Designing a minibinder for ribosomal protein uL29

The target is large ribosomal subunit protein uL29 from a Planctomycetota bacterium.

Target sequence: MTFDALRGQPEKELQAKQNQLAQENFKAQFTTEAMTPQRGTEIRNRRRELARIRTVLEGRKALERAKAEEQTIEGKLKLLGKPHEGDQAQKRSRTKLKNRLSQVKRTIRELDALSKGK

Starting binder: DYLRELKDILDELSEGPDDPDDLRDILELLSIIFRLSVDDDDDDDVKEVYRAMKRLYRYVYHN

The predicted pose of the binder on its target:
Amino acid sequence: MTFDALRGQPEKELQAKQNQLAQENFKAQFTTEAMTPQRGTEIRNRRRELARIRTVLEGRKALERAKAEEQTIEGKLKLLGKPHEGDQAQKRSRTKLKNRLSQVKRTIRELDALSKGK
Amino acid sequence: DYLRELKDILDELSEGPDDPDDLRDILELLSIIFRLSVDDDDDDDVKEVYRAMKRLYRYVYHN
């Protein structure tokens, strides 16, 4: 199954495919049948499909982490409030958080776009 | 931890020929995940992941 097709699948179906492919490769390791080029190709193809599934699932986890980080940073910025006059350390902390927040918001937009496929 | 998972995925994708267009989309997603996860460019785990991604970029764009 192509990466584009996998991106369109529900997490439950991806997890089921992951379990199925992992089980098939596990059984292939313990069979007494002789290794043939066809069996070798099938094992490699299943490993690559597992990597594609892991990529999709890791992308979805990363999106959840990024959304959680966005909320954390927004909360920290709210607690800092306006800088007191002359407090350069607070200004630097606020700028660092704003820069990270911008990066996190960009990452959320990119992950959302890639999760949908094209 | 996430860097280890990224490295494992990249290693599996590098083991044989695959469709370069499919790999391009995968690599784009992995790059975004990597960028989110990087705290320190001098970390050995970061360098390992970067080298693995660079190898796949070469295969995808120069093959």
């Amino acid at each position: 199954m192509t990466f584009d097709a996998l991106r369109g699948q529900p997490e439950k179906e991806l997890q089921a495919k992951q379990n199925q492919l992992a089980q098939e490769n596990f059984k292939a390791q313990f069979t007494t049948e002789a290794m043939t080029p066809q069996r070798g190709t099938e094992i490699r193809n299943r490993r690559r499909e597992l990597a594609r599934i892991r990529t999709v699932l890791e992308g979805r986890k990363a999106l959840e982490r990024a959304k959680a980080e966005e909320q954390t940073i927004e909360g920290k910025l709210k607690l800092l409030g306006k800088p007191h006059e002359g407090d350069q350390a607070q200004k630097r902390s606020r700028t660092k958080l704003k820069n990270r927040l911008s990066q996190v918001k960009r990452t959320i937009r990119e992950l959302d776009a890639l999760s949908k496929g094209k | 931890d996430y860097l280890r998972e990224l490295k494992d995925i990249l290693d599996e994708l590098s083991e044989g020929p695959d469709d370069p267009d499919d790999l391009r989309d995968i690599l784009e997603l992995l790059s975004i995940i990597f960028r989110l996860s990087v705290d320190d460019d001098d970390d050995d785990d970061v360098k390992e992941v970067y080298r693995a991604m660079k190898r796949l970029y070469r295969y995808v764009y120069h093959n």

Every structure here, and every gain, loss or lack of effect, is a computed estimate rather than a measurement.

Design 1. Q: After the change Leu30Lys in the binder's second helix, how well does it bind?
A: Probably far less well than before. Leu30 rests against target Thr55, whereas the lysine variant cannot be placed on the target with any confidence. A likely reason is that this spot is too enclosed for a charge, which would have to shed its water. The starting binder remains the incumbent, the best design so far.

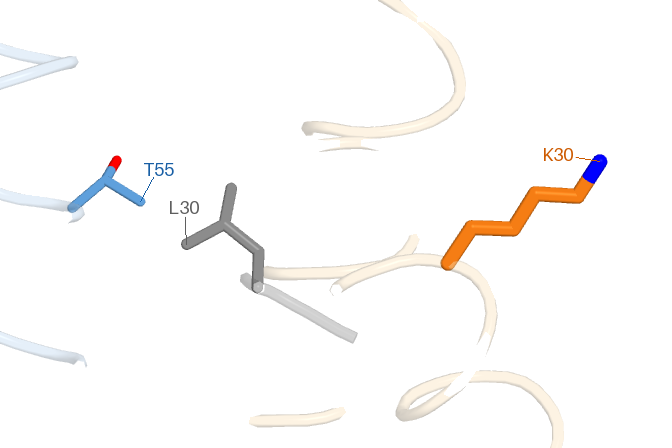
Leu30Lys near target Thr55, with the variant overlaid on the earlier design's pose; in all close-ups the old side chain is gray, the new one orange and target residues blue. Here and below, any dashes link polar atoms that lie close in one sampled model; the text counts only contacts that most of the models share.

Design 2. Q: True or false: Ile9Asn+Leu13Trp, both in the first helix, makes little difference to binding.
A: False; predicted binding deteriorates. Asn9 keeps the isoleucine's contact with target Arg54 and adds hydrogen bonds to target Thr55 and Glu58. Trp13 spreads from target Ala51 onto Arg48 and Arg52, while binder Ile26 loses Arg52. The large ring may crowd its neighbor, or the new hydrogen bonds may not repay burying a polar group. Neither change is kept.

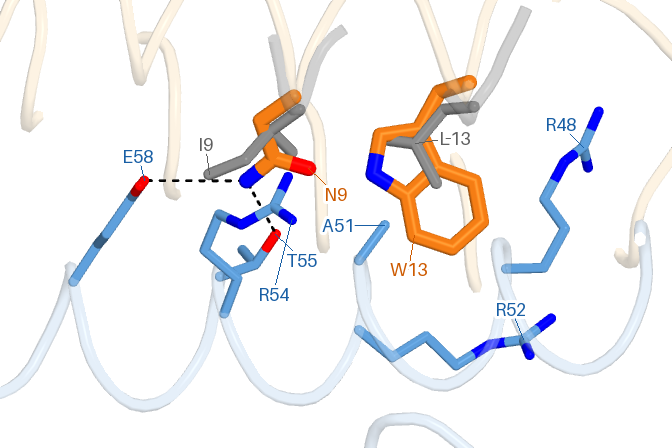
Ile9Asn+Leu13Trp with target Arg48, Ala51, Arg52, Arg54, Thr55 and Glu58.

Design 3. Q: Might Ile33Glu, in the second helix, be expected to bind more poorly?
A: Yes, poorer binding is expected. Ile33 lies across target Glu58, Gly59 and Ala62. Glutamate hydrogen-bonds to the Gly59 backbone but leaves Ala62 and brings a negative charge beside Glu58. Salt bridges from binder Glu15 and Asp22 also disappear. This patch appears to prefer a nonpolar partner, and Ile33 stays.

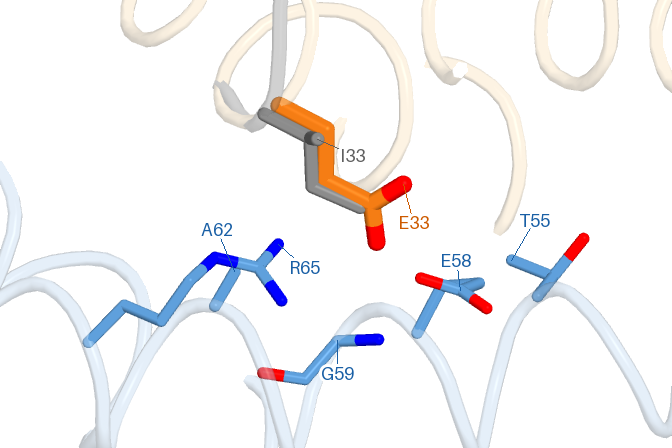
Ile33Glu with target Glu58, Gly59 and Ala62.

Design 4. Q: How well does the binder do with Ile33His?
A: Probably much worse than the incumbent. No reliable complex emerges, so there are no new contacts to inspect. Histidine is usually uncharged, which suggests that charge repulsion is not the only hazard here: both polar replacements give up isoleucine's greasy fit against target Gly59 and Ala62. The change is dropped.

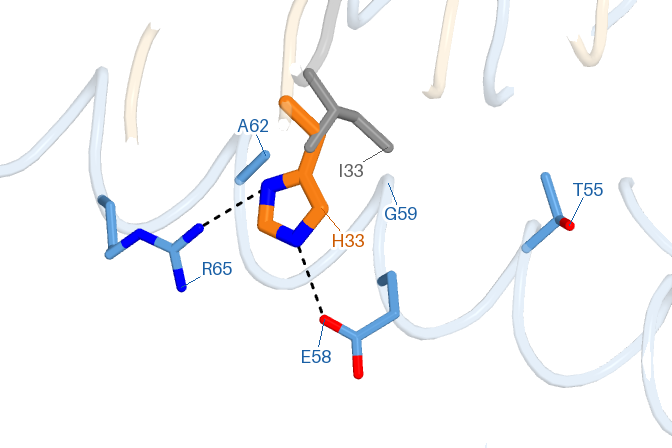
Ile33His with target Glu58, Gly59 and Ala62.

Design 5. Q: True or false: Asp18Glu+Leu36Ser changes binding very little.
A: True, as modelled. In the loop after the first helix, Glu18 keeps a salt bridge to target Arg48 but loses the one to Arg52. In the second helix, Leu36 touches target Ala62, Thr107 and, through a backbone hydrogen bond, Arg100; serine only grazes Thr107. These lost contacts seem to be worth little. The incumbent stands.

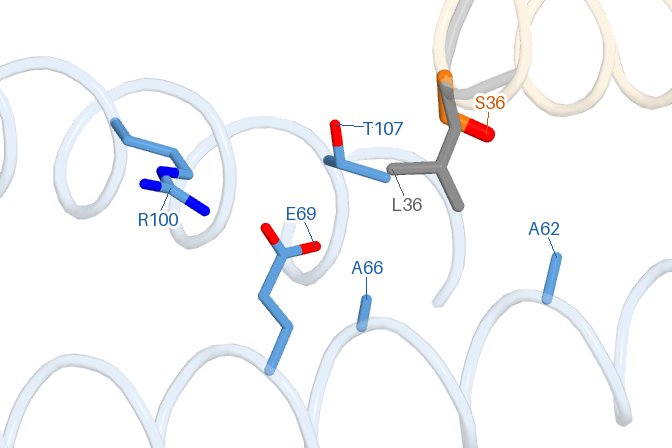
Leu36Ser with target Ala62, Arg100 and Thr107.

Design 6. Q: Might Glu15His, at the end of the first helix, weaken binding?
A: No; binding should be similar. The salt bridge to target Arg47 gives way to a faint contact with target Arg44. Ion pairs at an interface's edge compete with water and often add little, which may be the case here. Glu15 is retained.

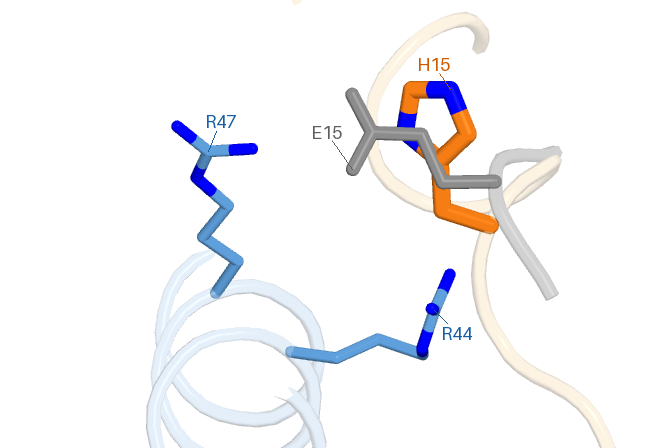
Glu15His with target Arg44 and Arg47.

Design 7. Q: After Ile26Met, in the second helix, how well does this binder bind?
A: Probably better than before. Methionine meets the same target residues as isoleucine, Phe3, Arg52 and Thr55, and binder Leu13 loses its contact with target Ala51. The contacts alone do not explain the gain, though a flexible, unbranched chain may fill the space more comfortably. This design becomes the incumbent.

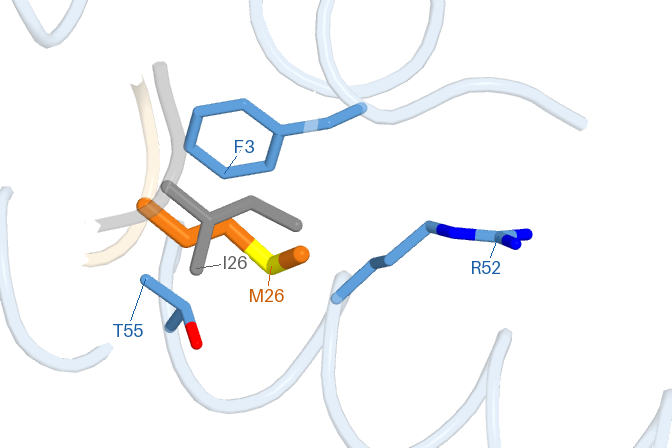
Ile26Met with target Phe3, Arg52 and Thr55.

Design 8. Q: True or false: Asp25Phe, also in the second helix, leaves binding much as it was.
A: False; binding is predicted to weaken. Asp25 touches target Phe3 and forms a salt bridge with target Arg7. Phenylalanine touches both and also reaches target Leu114 and Lys118, but it cannot pair with a charge. The wider contact apparently fails to make up for that, so Asp25 stays.

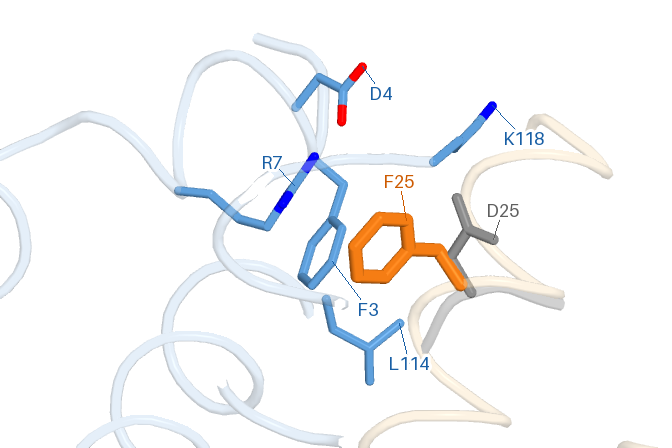
Asp25Phe with target Phe3, Arg7, Leu114 and Lys118.

Design 9. Q: Should Asp22Glu, early in the second helix, bind more poorly than the incumbent?
A: No; similar binding is expected. Both acids touch target Phe3 and hydrogen-bond to its backbone. The longer glutamate adds a salt bridge to target Arg52, but binder Asp25 loses its bridge to target Arg7 and sits near the like-charged target Asp4. The effects may cancel, and the change is not adopted.

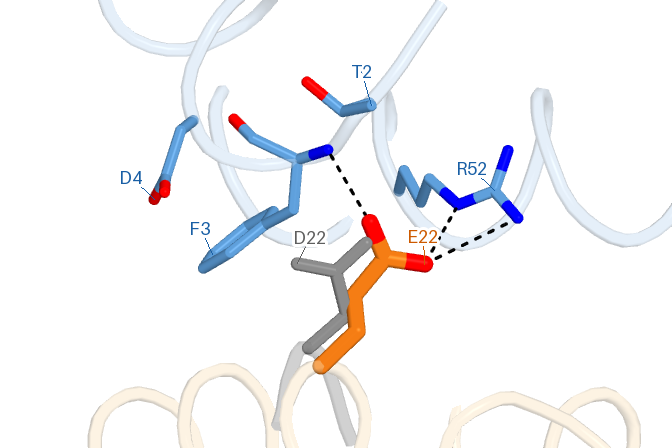
Asp22Glu with target Phe3, Asp4 and Arg52.

Design 10. Q: How well does the binder bind after Ile9Val+Asp25Gly?
A: Probably less well. Val9 still meets target Arg54, but Gly25 loses the bridge to target Arg7 and hardly reaches Phe3. Salt bridges along the first helix also rearrange, with binder Glu12 and Glu15 both losing target Arg47. Glycine tends to destabilize helices and is a plausible cause, although the valine cannot be excluded. Both are discarded.

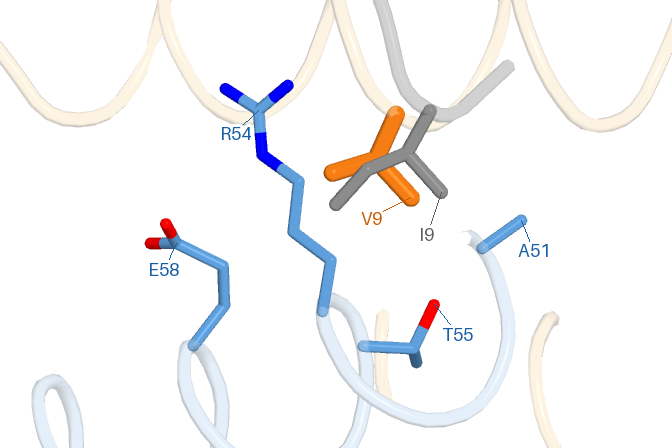
Ile9Val with target Ala51, Arg54, Thr55 and Glu58.

Design 11. Q: True or false: Asp18Tyr+Ile32Val has little effect on binding.
A: False; predicted binding improves. In the loop, Tyr18 trades a salt bridge with target Arg52 for contact with target Arg48 and Ala51, a surface that could suit a flat ring. In the second helix, the smaller Val32 keeps target Glu110 and Leu111 and adds Leu114. Either change could be responsible, and both join Met26 in the new incumbent.

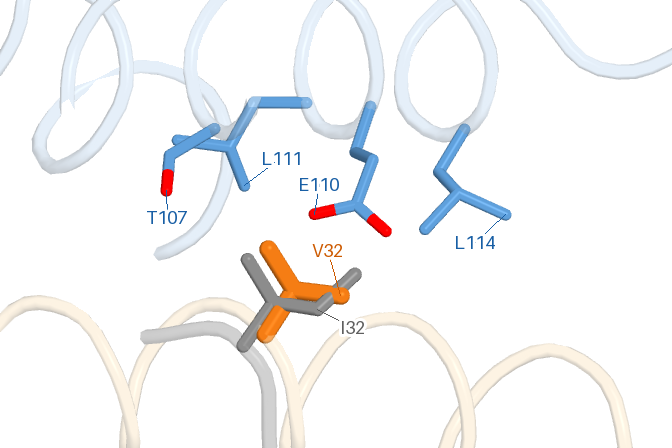
Ile32Val with target Glu110, Leu111 and Leu114.

Design 12. Q: With Tyr18 and Val32 in place, might Asp22Glu bind more poorly?
A: No; binding should be about the same. Glutamate keeps the hydrogen bond to target Phe3 and bridges to target Arg52, but leaves target Thr2. Binder Tyr18 shifts from target Ala51 to Arg52, and binder Asp25 again approaches target Asp4. This looks like an even exchange, and Asp22 stays.

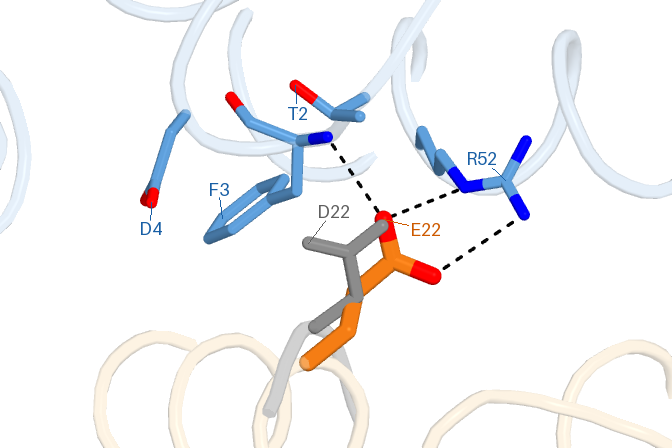
Asp22Glu with target Thr2, Phe3, Asp4 and Arg52.

Design 13. Q: After the charge reversal Glu5Arg, in the first helix, how well does the binder bind?
A: Probably about as well as before. Glu5 pairs with target Arg54 but lies near the like-charged target Glu58. Arginine pairs with Glu58 but lies near target Lys61 and Arg65. On this mixed surface either charge meets both attraction and repulsion, which may explain the tie. The incumbent is unchanged.

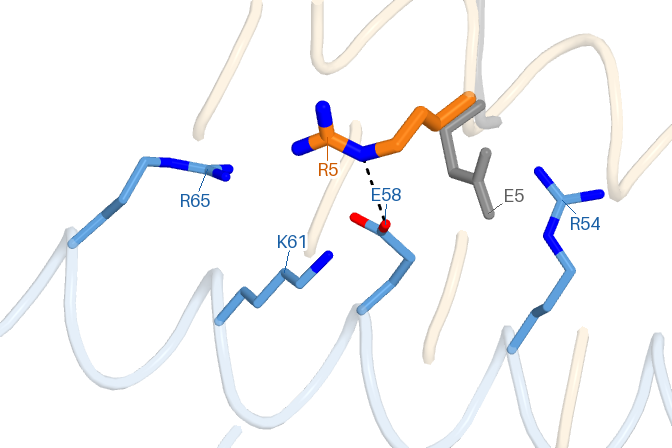
Glu5Arg with target Arg54, Glu58, Lys61 and Arg65.

Design 14. Q: True or false: compared with the incumbent, Leu36Tyr+His62Gly changes binding very little.
A: False; binding is expected to improve. Tyr36 keeps the leucine's contacts with target Ala66 and Thr107 and gives up Ala62 and Arg100. It now lies against target Arg65 and Glu69, hydrogen-bonding to the backbone of the first and to the second, while binder Tyr2 loses Arg65. Binder position 62, near the chain's end, makes no steady contact as either residue. Tyrosine is thus the likelier source of the gain, though it is not tested alone. Both changes are carried forward.

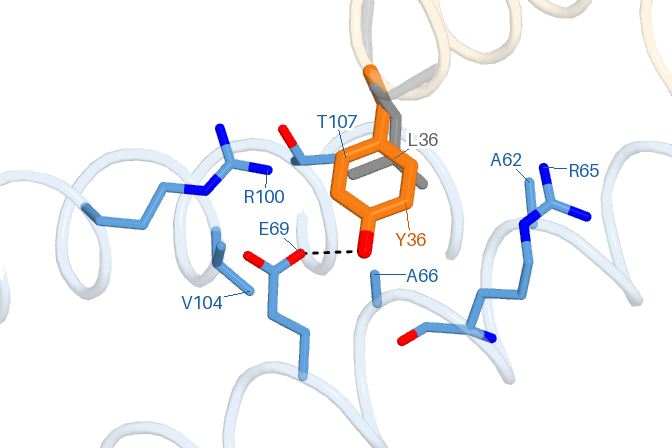
Leu36Tyr with target Ala62, Arg65, Ala66, Glu69, Arg100 and Thr107.

Design 15. Q: Might Asp40Phe, in the loop after the second helix, be expected to bind more poorly?
A: Yes, poorer binding is expected. Neither residue has a lasting contact with the target, so the interface offers no explanation. An exposed hydrophobic ring might unsettle this acidic loop, or the lost charge might have helped attract the basic target from a distance. Asp40 is kept.

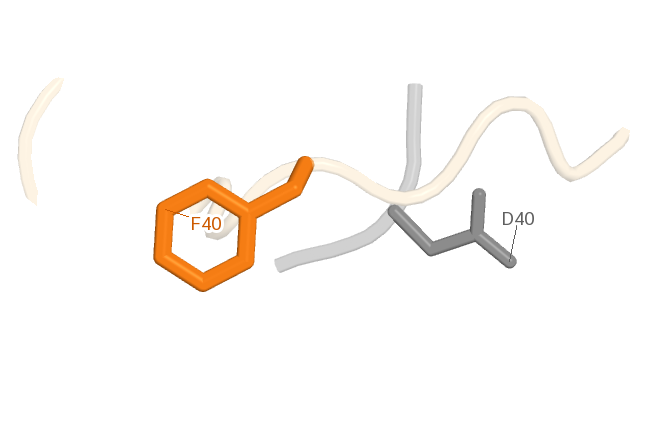
Asp40Phe, with no target residue close enough to draw.

Design 16. Q: With Tyr36 and Gly62 in place, how well does the binder bind after Asp22Glu?
A: Probably about as well as before. The hold on target Phe3 persists, Glu22 bridges to target Arg52, and binder Tyr18 also gains contact with Arg52. Even with no contact lost, the extra bridge seems to add little. The incumbent keeps Asp22.

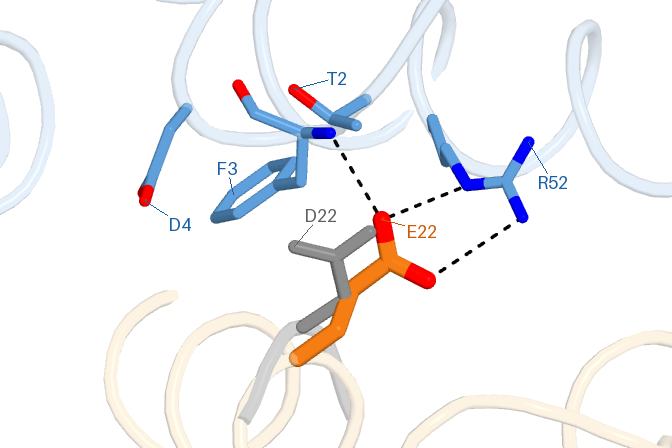
Asp22Glu with target Phe3 and Arg52.

Design 17. Q: True or false: Asp22Glu+Ser37Glu hardly alters binding.
A: True, according to the prediction. Glu22 again adds its bridge to target Arg52. At the far end of the second helix, Glu37 replaces serine's hydrogen bond to target Arg65 with a salt bridge. That arginine already has a polar partner, so the exchange may offer little. Neither change is taken up.

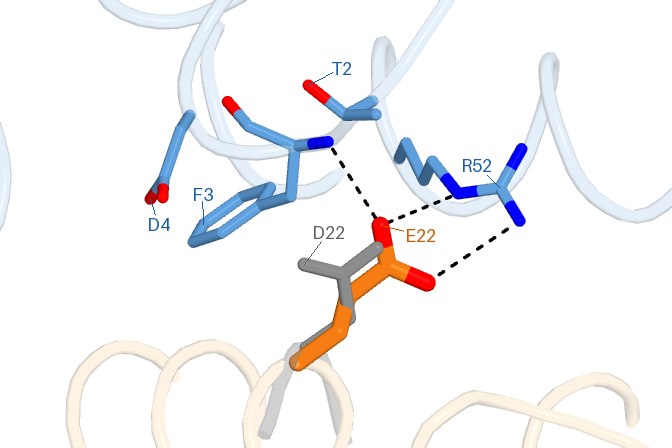
Asp22Glu with target Thr2, Phe3, Asp4 and Arg52.

Design 18. Q: Might Glu12Lys+Arg35His weaken binding?
A: Yes, weaker binding is predicted. In the first helix, Glu12 rests against target Arg47 and Ala51; lysine loses both and puts a positive charge near target Arg54. In the second helix, His35 gives up only a marginal contact with target Glu110. Repulsion at position 12 is the more plausible cause, but the changes are not separated. The incumbent holds.

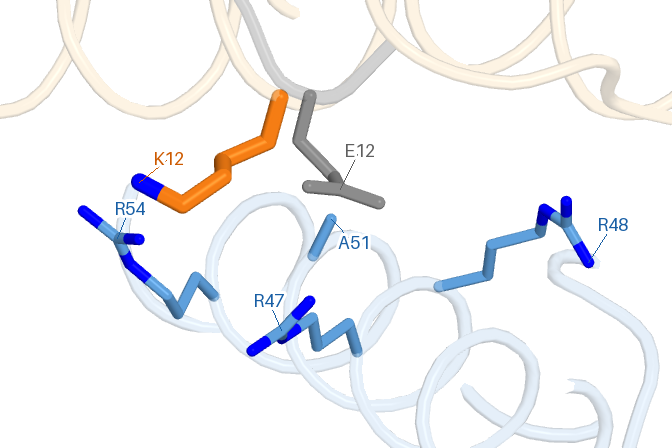
Glu12Lys with target Arg47, Ala51 and Arg54.

Design 19. Q: After Pro17Lys+Arg35Ile, how well does this binder bind?
A: Probably about as well as before. In the loop, Pro17 only brushes target Arg48, while Lys17 makes a backbone hydrogen bond with it. Ile35 has no steady partner, and binder Asp22 gains a bridge to target Arg52. Losing Arg35 appears tolerable here, which supports suspecting Lys12 in design 18. The changes are not kept.

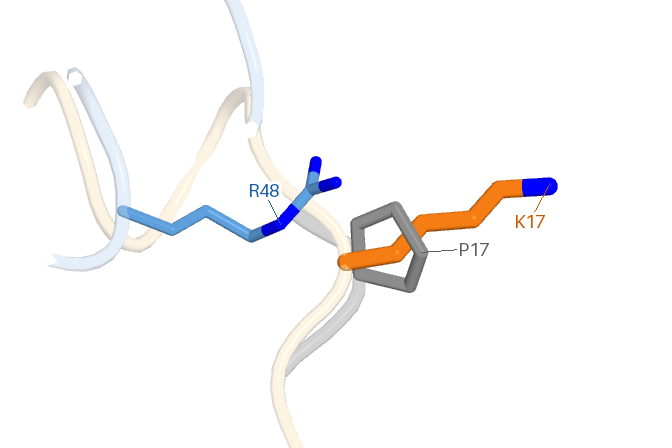
Pro17Lys with target Arg48.

The best design overall is design 14, which carries Asp18Tyr+Ile26Met+Ile32Val+Leu36Tyr+His62Gly. Its complex is modelled with confidence, and it is predicted to bind far better than the starting binder.

Final binder: DYLRELKDILDELSEGPYDPDDLRDMLELLSVIFRYSVDDDDDDDVKEVYRAMKRLYRYVYGN

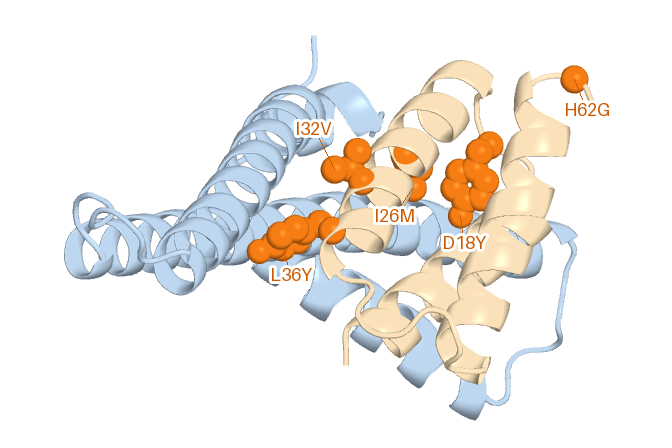
The final complex, with the target pale blue, the binder pale orange and side chains that differ from the start as orange spheres.

Against this target, the predictions favor a nonpolar face on the binder's second helix. Met26 covers target Phe3, Ala51, Arg52 and Thr55, and is the only change shown to help on its own. Leu30 and Ile33 meet the target stretch from Thr55 to Ala62, as does Leu29, which is never varied. Val32 lies against target Glu110, Leu111 and Leu114. Tyrosines flank this core, Tyr18 against target Arg48 and Ala51 and Tyr36 against target Arg65 and Glu69, though each gain comes with a second change.

Around the core, the predictions favor keeping binder Asp25 opposite target Arg7, either acid at position 22 by the target Phe3 backbone and, less certainly, Ile9, Glu12 and Leu13 in the first helix. Binder positions 5, 15, 17, 35 and 37 appear tolerant of the replacements tried. The predictions argue most strongly against charged or polar side chains at 30 and 33. They also disfavor phenylalanine at 25 or 40, and probably lysine at 12. Extra salt bridges or a wider footprint do not by themselves bring better predicted binding.